Substitutions in an antibody Fv directed at a thiamine-binding domain protein

The target is a thiamine-binding protein domain-containing protein from Methanomassiliicoccales, and the sequence used may represent one domain of it.

Target sequence: MNVIAEFTIIPVGVGESISPYVAECLKIVRTSGLRHELTATCTIVEGELDEVMRTILECHRKVRSMSPRVVTSIRIDDREGESDAIERKVSSVEEKAR

Starting antibody Fv: VH: EVQLQESGPGLVKPSETLSLTCTVSGDFSYRLFRNWIRQPPGRALEWMGYINYQGETEYSLSLRSRITISRDTSKNQYSLRLSSVTAADTAMYYCALMGPGFSPKGYWGQGTTVTVSS VL: DIVLTQSPSSLSASVGDRVTITCRASESLSSDFYNYLHWFQQKPGKAPKLLIYLASKLHSGVPSRFSGSGSGTDFTLTISSLQPEDFATYYCQQVKDPPWTFGQGTKLEIK

A model of the two together, with the target as the first chain:
Amino acid sequence: MNVIAEFTIIPVGVGESISPYVAECLKIVRTSGLRHELTATCTIVEGELDEVMRTILECHRKVRSMSPRVVTSIRIDDREGESDAIERKVSSVEEKAR
Amino acid sequence: EVQLQESGPGLVKPSETLSLTCTVSGDFSYRLFRNWIRQPPGRALEWMGYINYQGETEYSLSLRSRITISRDTSKNQYSLRLSSVTAADTAMYYCALMGPGFSPKGYWGQGTTVTVSS
Amino acid sequence: DIVLTQSPSSLSASVGDRVTITCRASESLSSDFYNYLHWFQQKPGKAPKLLIYLASKLHSGVPSRFSGSGSGTDFTLTISSLQPEDFATYYCQQVKDPPWTFGQGTKLEIK
């Protein structure tokens, strides 16, 4: 089941800079192989629902290991008929641009 | 059936740039990471770096100042450049498609030997 | 960089033997969901082949005599009954954090 998820992970009680926490989450997202995008307000991932959720949970727990309190917000857009849009095969002459 | 083929010069002079291309054929998941891995004669495998589907790169720390991995999205190819080579860079060079940690795939080219010698 | 140390560096065994190879990581390769370690087999003159992924999962087409186990920093590849075609060098690789380092290899020879 293919979904698009937006999420934020906000450490609480860690001073002024959240950049180290964002950096750790980006490492996790990048190594997931999921299609993703970092925006000014959130991180977007696209993929199979269980894989997306595992990736978000891994990010949450990583930030929690670095911070005494974490607030994570998740919005899932799950539409009938989109179950394999991201898992497309790449042929020798075709590759999706994103 | 996924096939990978390394191509490029087999002999490179010291201080010059080693340049290899991996041509990938067949249908495969876009999520696979495009890796370069090398193996000096009689030695262990050494991961050099990858470029992912979105063009993001990671490199081994020891090579970071000398390595560039790039891709040509229109030709289903990706490339390795390693500058300022020495004899220590003599090795078999492999390109490989590897899945992310939870999505297993392992496709390797047959390898190409690069010798650094004057 | 995460360092992987394999033991032994080499071993000799007979057809039919049970063989165990270990891989120790300099830091944990575990998350809540996965152990980020792969095992590869490499025969002379050939590219490596994936055997075991995520520490314990058997790759498609790999004989069931191969198995993997472990978590945290300690991992094991086991061949339950060695066959003539299993002579090779075996590598572990971590895929938790780049650089995705390999172990130094374990060479398995026939007695």

Residues are numbered sequentially along each chain. The site comprises two helical stretches of the target, K27 to S32 and E51 to K62, together with the loop residues G33 and L34 and the strand residues R35 and H36. All structures are predicted, and every effect on binding is a computed judgement of the modelled interface, not a measurement. Each candidate is made from, and compared with, the best design so far, called the parent.

1. Heavy-chain Y30F and Y53E, with light-chain S31K and Y34Q, are predicted to impair binding greatly. In the parent, heavy-chain Y30 lies against target R88, heavy-chain Y53 hydrogen-bonds to target R35, light-chain Y34 rests on target R54, and light-chain S31 grazes target E58. The candidate cannot be placed reliably, so its contacts are unknown, although losing aromatic rings beside arginines is a plausible cost.

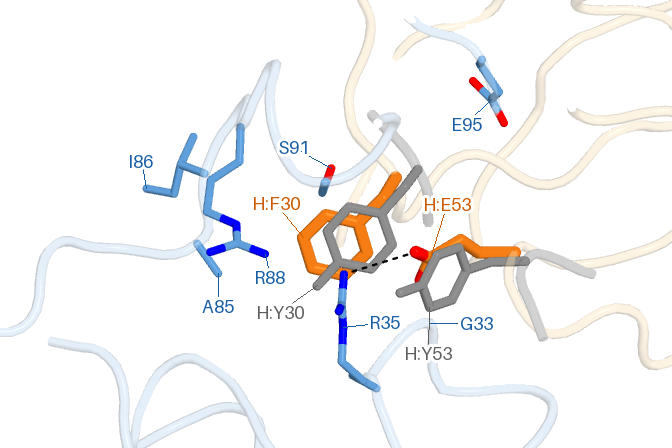
Heavy-chain Y30F and Y53E near target R35 and R88, with old side chains in gray, new ones in orange and target residues in blue. In every panel, a dashed line is a polar contact in that particular model; only those that persist from model to model count as bonds in the text.

2. Heavy-chain F33S, E56V and F102G, with light-chain Y34D, are also predicted to impair binding severely. The aromatic side chains removed had covered target T31, G33, S32, E51 and R54. Valine, moreover, cannot reproduce the salt bridge from heavy-chain E56 to target R30 or its hydrogen bond to target H36. No dependable pose emerges, and the starting design remains the parent.

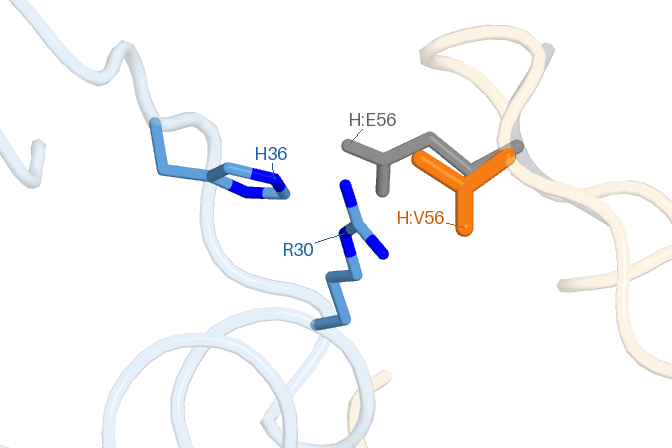
Heavy-chain E56V beside target R30 and H36.

3. Heavy-chain Y53F and G101R are predicted to improve binding greatly. Heavy-chain G101 had no stable contact, whereas the arginine forms a salt bridge with target E58, lies against target T31 and shares a backbone hydrogen bond with it. Heavy-chain F53 gives up the tyrosine's hydrogen bond to target R35 but spreads over target G33, L34 and R35. The pose shifts, and heavy-chain F28 leaves target V90. Charge pairing and broader packing may both contribute, and both substitutions are carried forward.

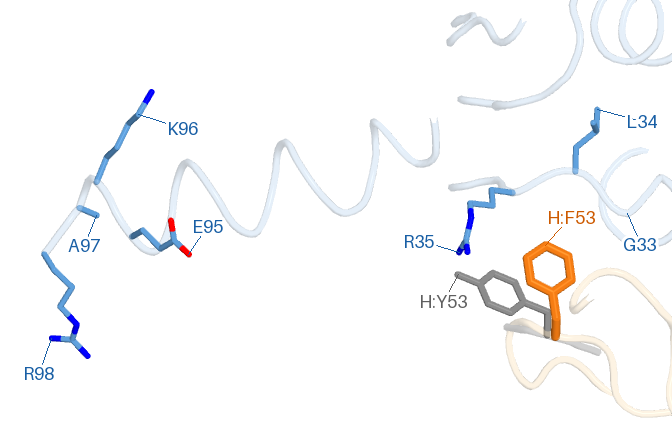
Heavy-chain Y53F beside target G33, L34 and R35.

4. The combination of heavy-chain F53H and light-chain D32T is predicted to impair binding. The smaller, more polar histidine only brushes target G33, L34 and R35, which phenylalanine covered. In the light chain, threonine replaces the salt bridge to target R61 with a hydrogen bond. The pose shifts, and heavy-chain Q54 loses a hydrogen bond to target H36. Looser packing on the loop is one likely cause.

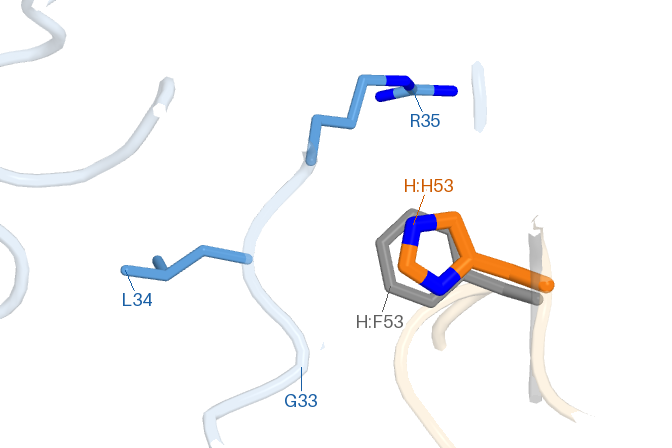
Heavy-chain F53H beside target G33, L34 and R35.

5. Heavy-chain R101E, paired with light-chain Y34E, is predicted to impair binding. Reversing the heavy-chain charge removes the contacts with target T31 and E58, and in a shifted pose the glutamate pairs with target R54. Light-chain Y34 had packed against and hydrogen-bonded to that arginine, but its replacement makes no lasting contact. The new salt bridge apparently fails to compensate.

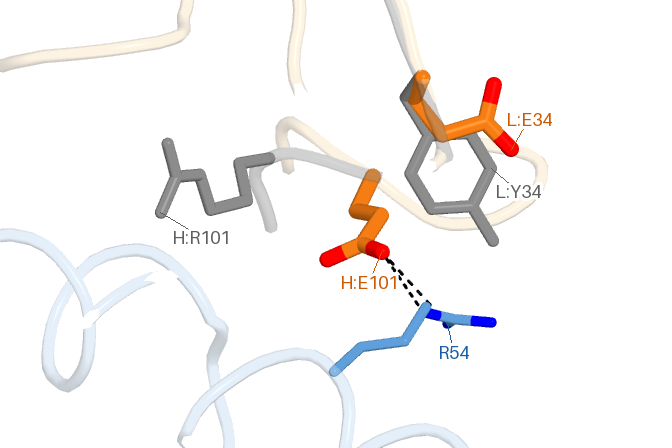
Heavy-chain R101E and light-chain Y34E, shown with target R54.

6. Heavy-chain R31Q and F53Y are likewise predicted to impair binding. The neutral glutamine touches target G33 but lacks the arginine's hydrogen bond to that backbone and its salt bridge to target E51. The tyrosine retains only target R35 from the patch that phenylalanine covered, and heavy-chain R101 loses its hold on target T31. Either substitution could be responsible.

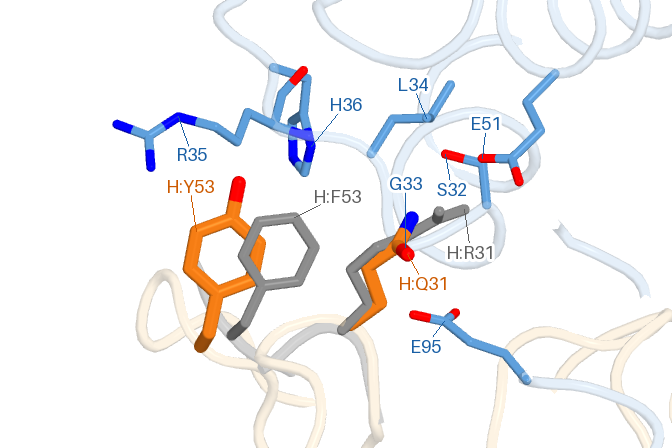
Heavy-chain R31Q and F53Y near target G33, L34, R35 and E51.

7. With heavy-chain S103H and light-chain D32I, binding is predicted to improve. The histidine just reaches target E51, where serine had no stable contact. The isoleucine surrenders the salt bridge to target R61 but packs against both that residue and target L57, and light-chain S31 gains a hydrogen bond to target E58. A leucine beside the aliphatic stem of an arginine offers a nonpolar surface, which may be worth more than an exposed charge pair. This candidate becomes the parent.

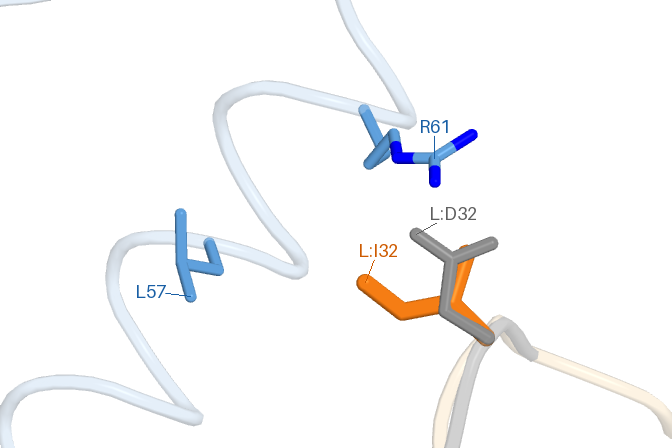
Light-chain D32I beside target L57 and R61.

8. Heavy-chain Y50R, with light-chain F33I, Y34V and Y36W, is predicted to impair binding sharply. In the parent, light-chain F33 lies across target R54, L57 and E58, while light-chain Y34 and Y36 hydrogen-bond to target R54 and E58, respectively. The substitutions remove both hydroxyls and put a positive charge where heavy-chain Y50 skirted target R30. Without a trustworthy pose, these possible costs cannot be separated.

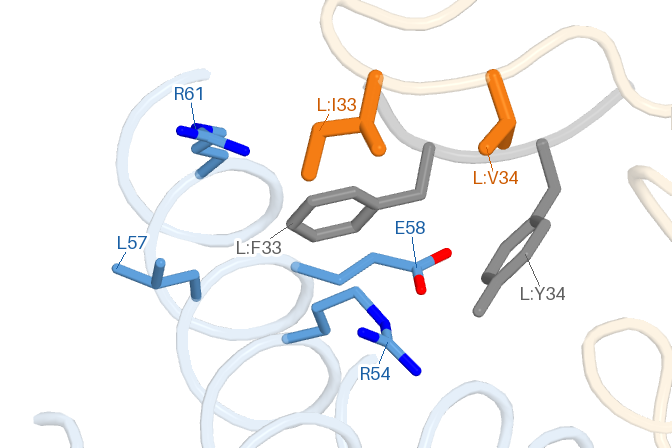
Light-chain F33I and Y34V near target R54, L57, E58 and R61.

9. For heavy-chain P100Y and light-chain Y34K, the prediction is greatly impaired binding. The proline sat against target S32 and G33; the tyrosine contacts target T31 and S32 and hydrogen-bonds to T31. The lysine loses the hydrogen bond to target R54, and light-chain S31 releases target E58. Placing a positive charge near an arginine may be unfavorable, as may giving up proline's constraint on the heavy-chain loop.

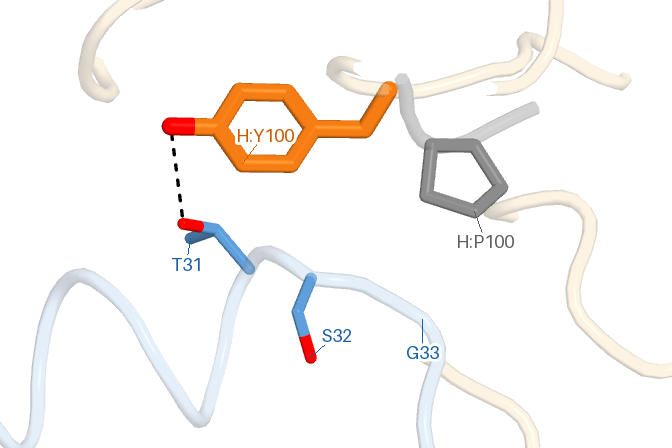
Heavy-chain P100Y beside target T31, S32 and G33.

10. Heavy-chain R31Y, F53Y, P100T and R101E together are predicted to impair binding greatly. They remove the arginines that paired with target E51 and E58 and alter the residues covering target S32 to R35. No reliable pose is found, though the result is consistent with a need for positive partners opposite those glutamates.

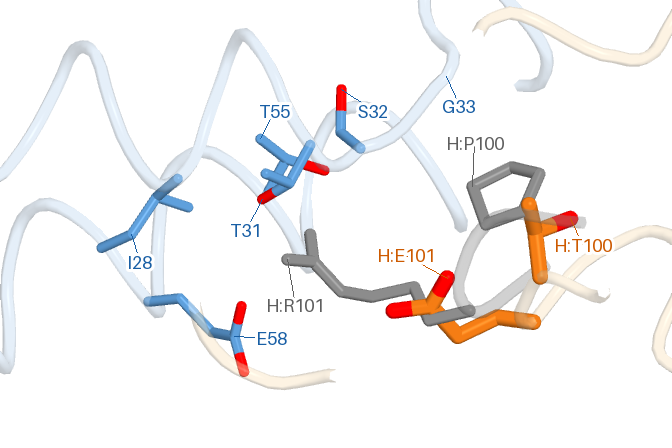
Heavy-chain R101E and P100T near target T31, S32, G33 and E58.

11. Binding is predicted to be impaired by heavy-chain F53W and P100L. Despite its larger ring, tryptophan contacts only target R35 and loses target G33 and L34. Leucine moves to target T31, leaving the proline's place on target S32 and G33. Neighboring residues gain contacts, including heavy-chain F102 with target L34, but the added bulk seems to fit this loop less closely.

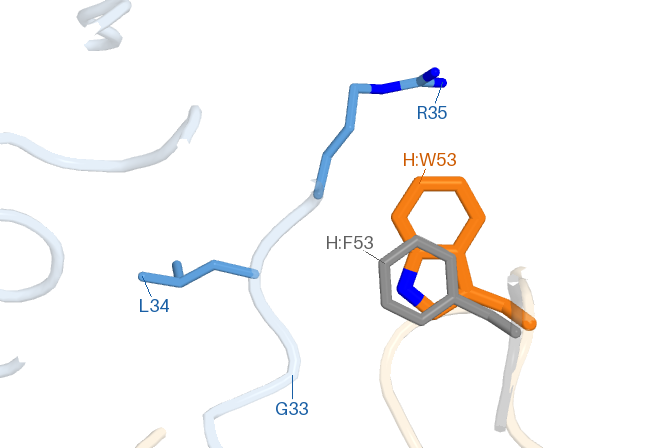
Heavy-chain F53W beside target G33, L34 and R35.

12. Heavy-chain F28L, Y30I and Q54Y, with light-chain P98N, are predicted to impair binding severely. In the parent, heavy-chain F28 has no stable contact, heavy-chain Y30 touches target V90, and light-chain P98 touches target T31. Heavy-chain Q54 hydrogen-bonds to both the backbone and side chain of target H36, an arrangement tyrosine is unlikely to reproduce. The candidate's pose is too uncertain to test that explanation.

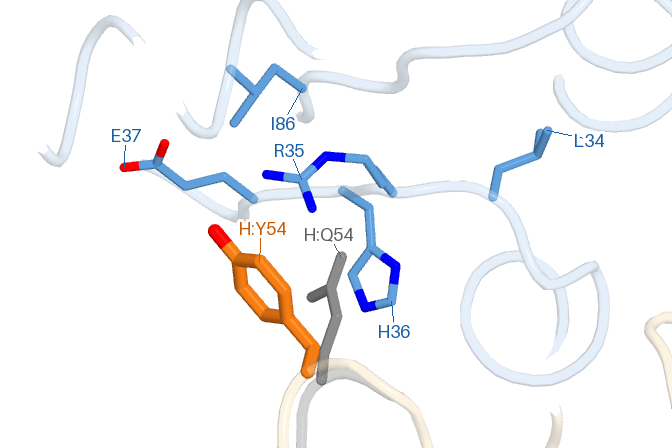
Heavy-chain Q54Y near target R35, H36 and E37.

13. Heavy-chain F53Y and light-chain I32D, both reversions to the starting residues, are predicted to impair binding. They restore the hydrogen bond to target R35 and the salt bridge to target R61, but lose packing on target G33, L34 and L57. Heavy-chain F102 also leaves target E51. Taken together, these positions appear better served by nonpolar coverage than by polar bonds.

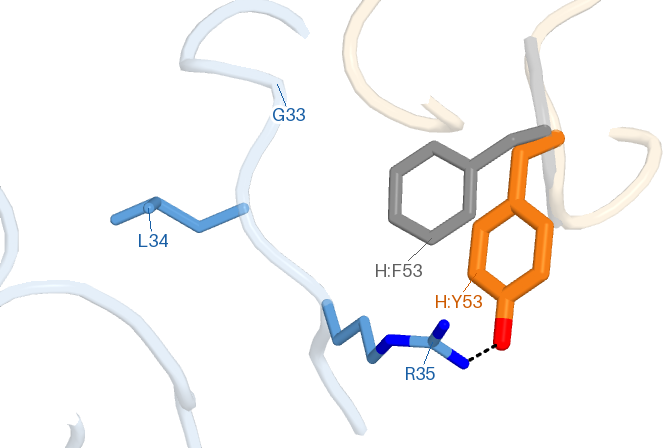
Heavy-chain F53Y beside target G33, L34 and R35.

14. Heavy-chain R31F, E56V, R101F and H103W are predicted to impair binding greatly. The salt bridges to target E51, R30 and E58 disappear, and the antibody adopts a different pose. Heavy-chain F31 and V56 make no stable contact, while heavy-chain F101 settles on another surface, including target F7, I74 and R75, which heavy-chain W103 grazes. The charged residues probably help to locate the antibody on its site.

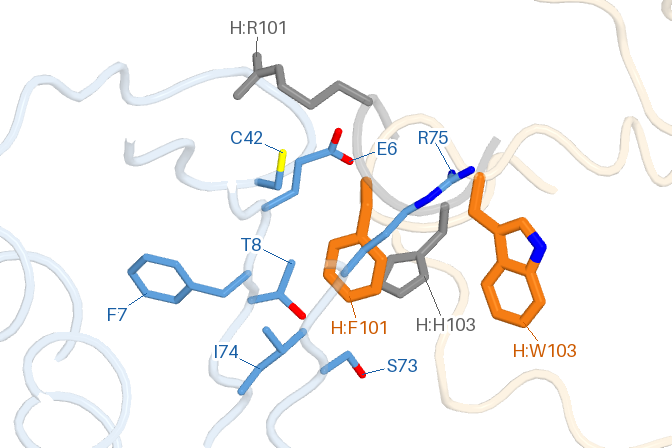
Heavy-chain R101F and H103W near target F7, T8, I74 and R75.

15. Heavy-chain F33L, with light-chain S30T, V95G and P98V, is predicted to improve binding. Leucine keeps the contact with target T31 but loses target G33, and light-chain V98 only skims target K27 and T31, having replaced a proline that rested on T31. Light-chain positions 30 and 95 make no stable contact before or after. The gains lie elsewhere: heavy-chain Y50 meets target T31, heavy-chain N52 hydrogen-bonds to the backbone of target R30, and heavy-chain E58 pairs with that arginine. Smaller side chains may let these neighbors approach, although no single substitution can be credited. All are carried forward.

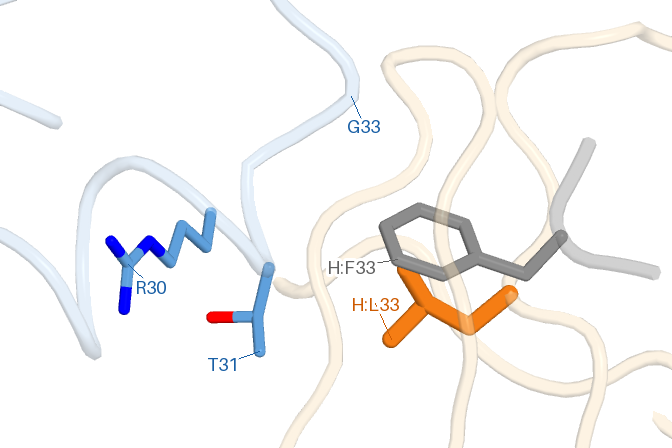
Heavy-chain F33L near target R30, T31 and G33.

16. Heavy-chain Q54S and light-chain I32E are predicted to impair binding greatly. Serine, apparently too short, scarcely reaches target H36 and loses the glutamine's hydrogen bonds. Glutamate forms a salt bridge with target R61 but abandons target L57, the same exchange that aspartate made in candidate 13. The parent is retained.

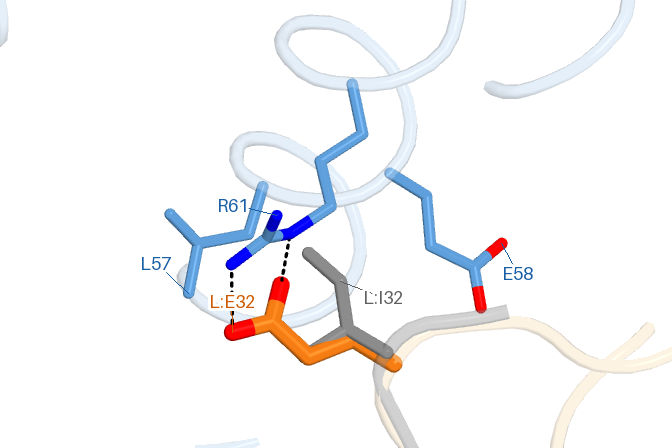
Light-chain I32E beside target L57, E58 and R61.

The best design is candidate 15, which has a confidently modelled interface and is predicted to bind far better than the start. It carries heavy-chain F33L, Y53F, G101R and S103H, and light-chain S30T, D32I, V95G and P98V.

Final design: VH: EVQLQESGPGLVKPSETLSLTCTVSGDFSYRLLRNWIRQPPGRALEWMGYINFQGETEYSLSLRSRITISRDTSKNQYSLRLSSVTAADTAMYYCALMGPRFHPKGYWGQGTTVTVSS VL: DIVLTQSPSSLSASVGDRVTITCRASESLTSIFYNYLHWFQQKPGKAPKLLIYLASKLHSGVPSRFSGSGSGTDFTLTISSLQPEDFATYYCQQGKDVPWTFGQGTKLEIK

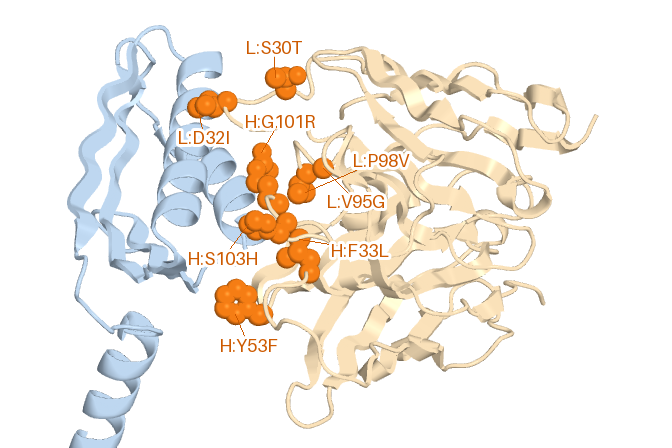
The final complex, with the target in pale blue, the antibody in pale orange and side chains that differ from the start as orange spheres.

Because no substitution is tested alone, the target's preferences are inferred from recurring patterns. The predictions favor complementary charges in the heavy chain: R31 and R101 opposite target E51 and E58, and glutamates at 56 and 58 opposite target R30. They favor hydrogen-bonding side chains at heavy-chain Q54, for target H36, at heavy-chain H103, for target E51, and at light-chain Y36, for target E58. Nonpolar residues appear to suit two patches, with heavy-chain F53 across target G33 to R35 and light-chain I32 against target L57 and R61. Light-chain F33 and Y34 supply aromatic cover for target R54, and every candidate that replaces Y34 fares worse than its parent.

The predictions argue against removing or reversing the heavy-chain charges, against histidine, tyrosine or tryptophan at heavy-chain 53, and against replacing heavy-chain Q54 or P100. They also disfavor an acid at light-chain 32, where a salt bridge to target R61 comes at the expense of packing on target L57.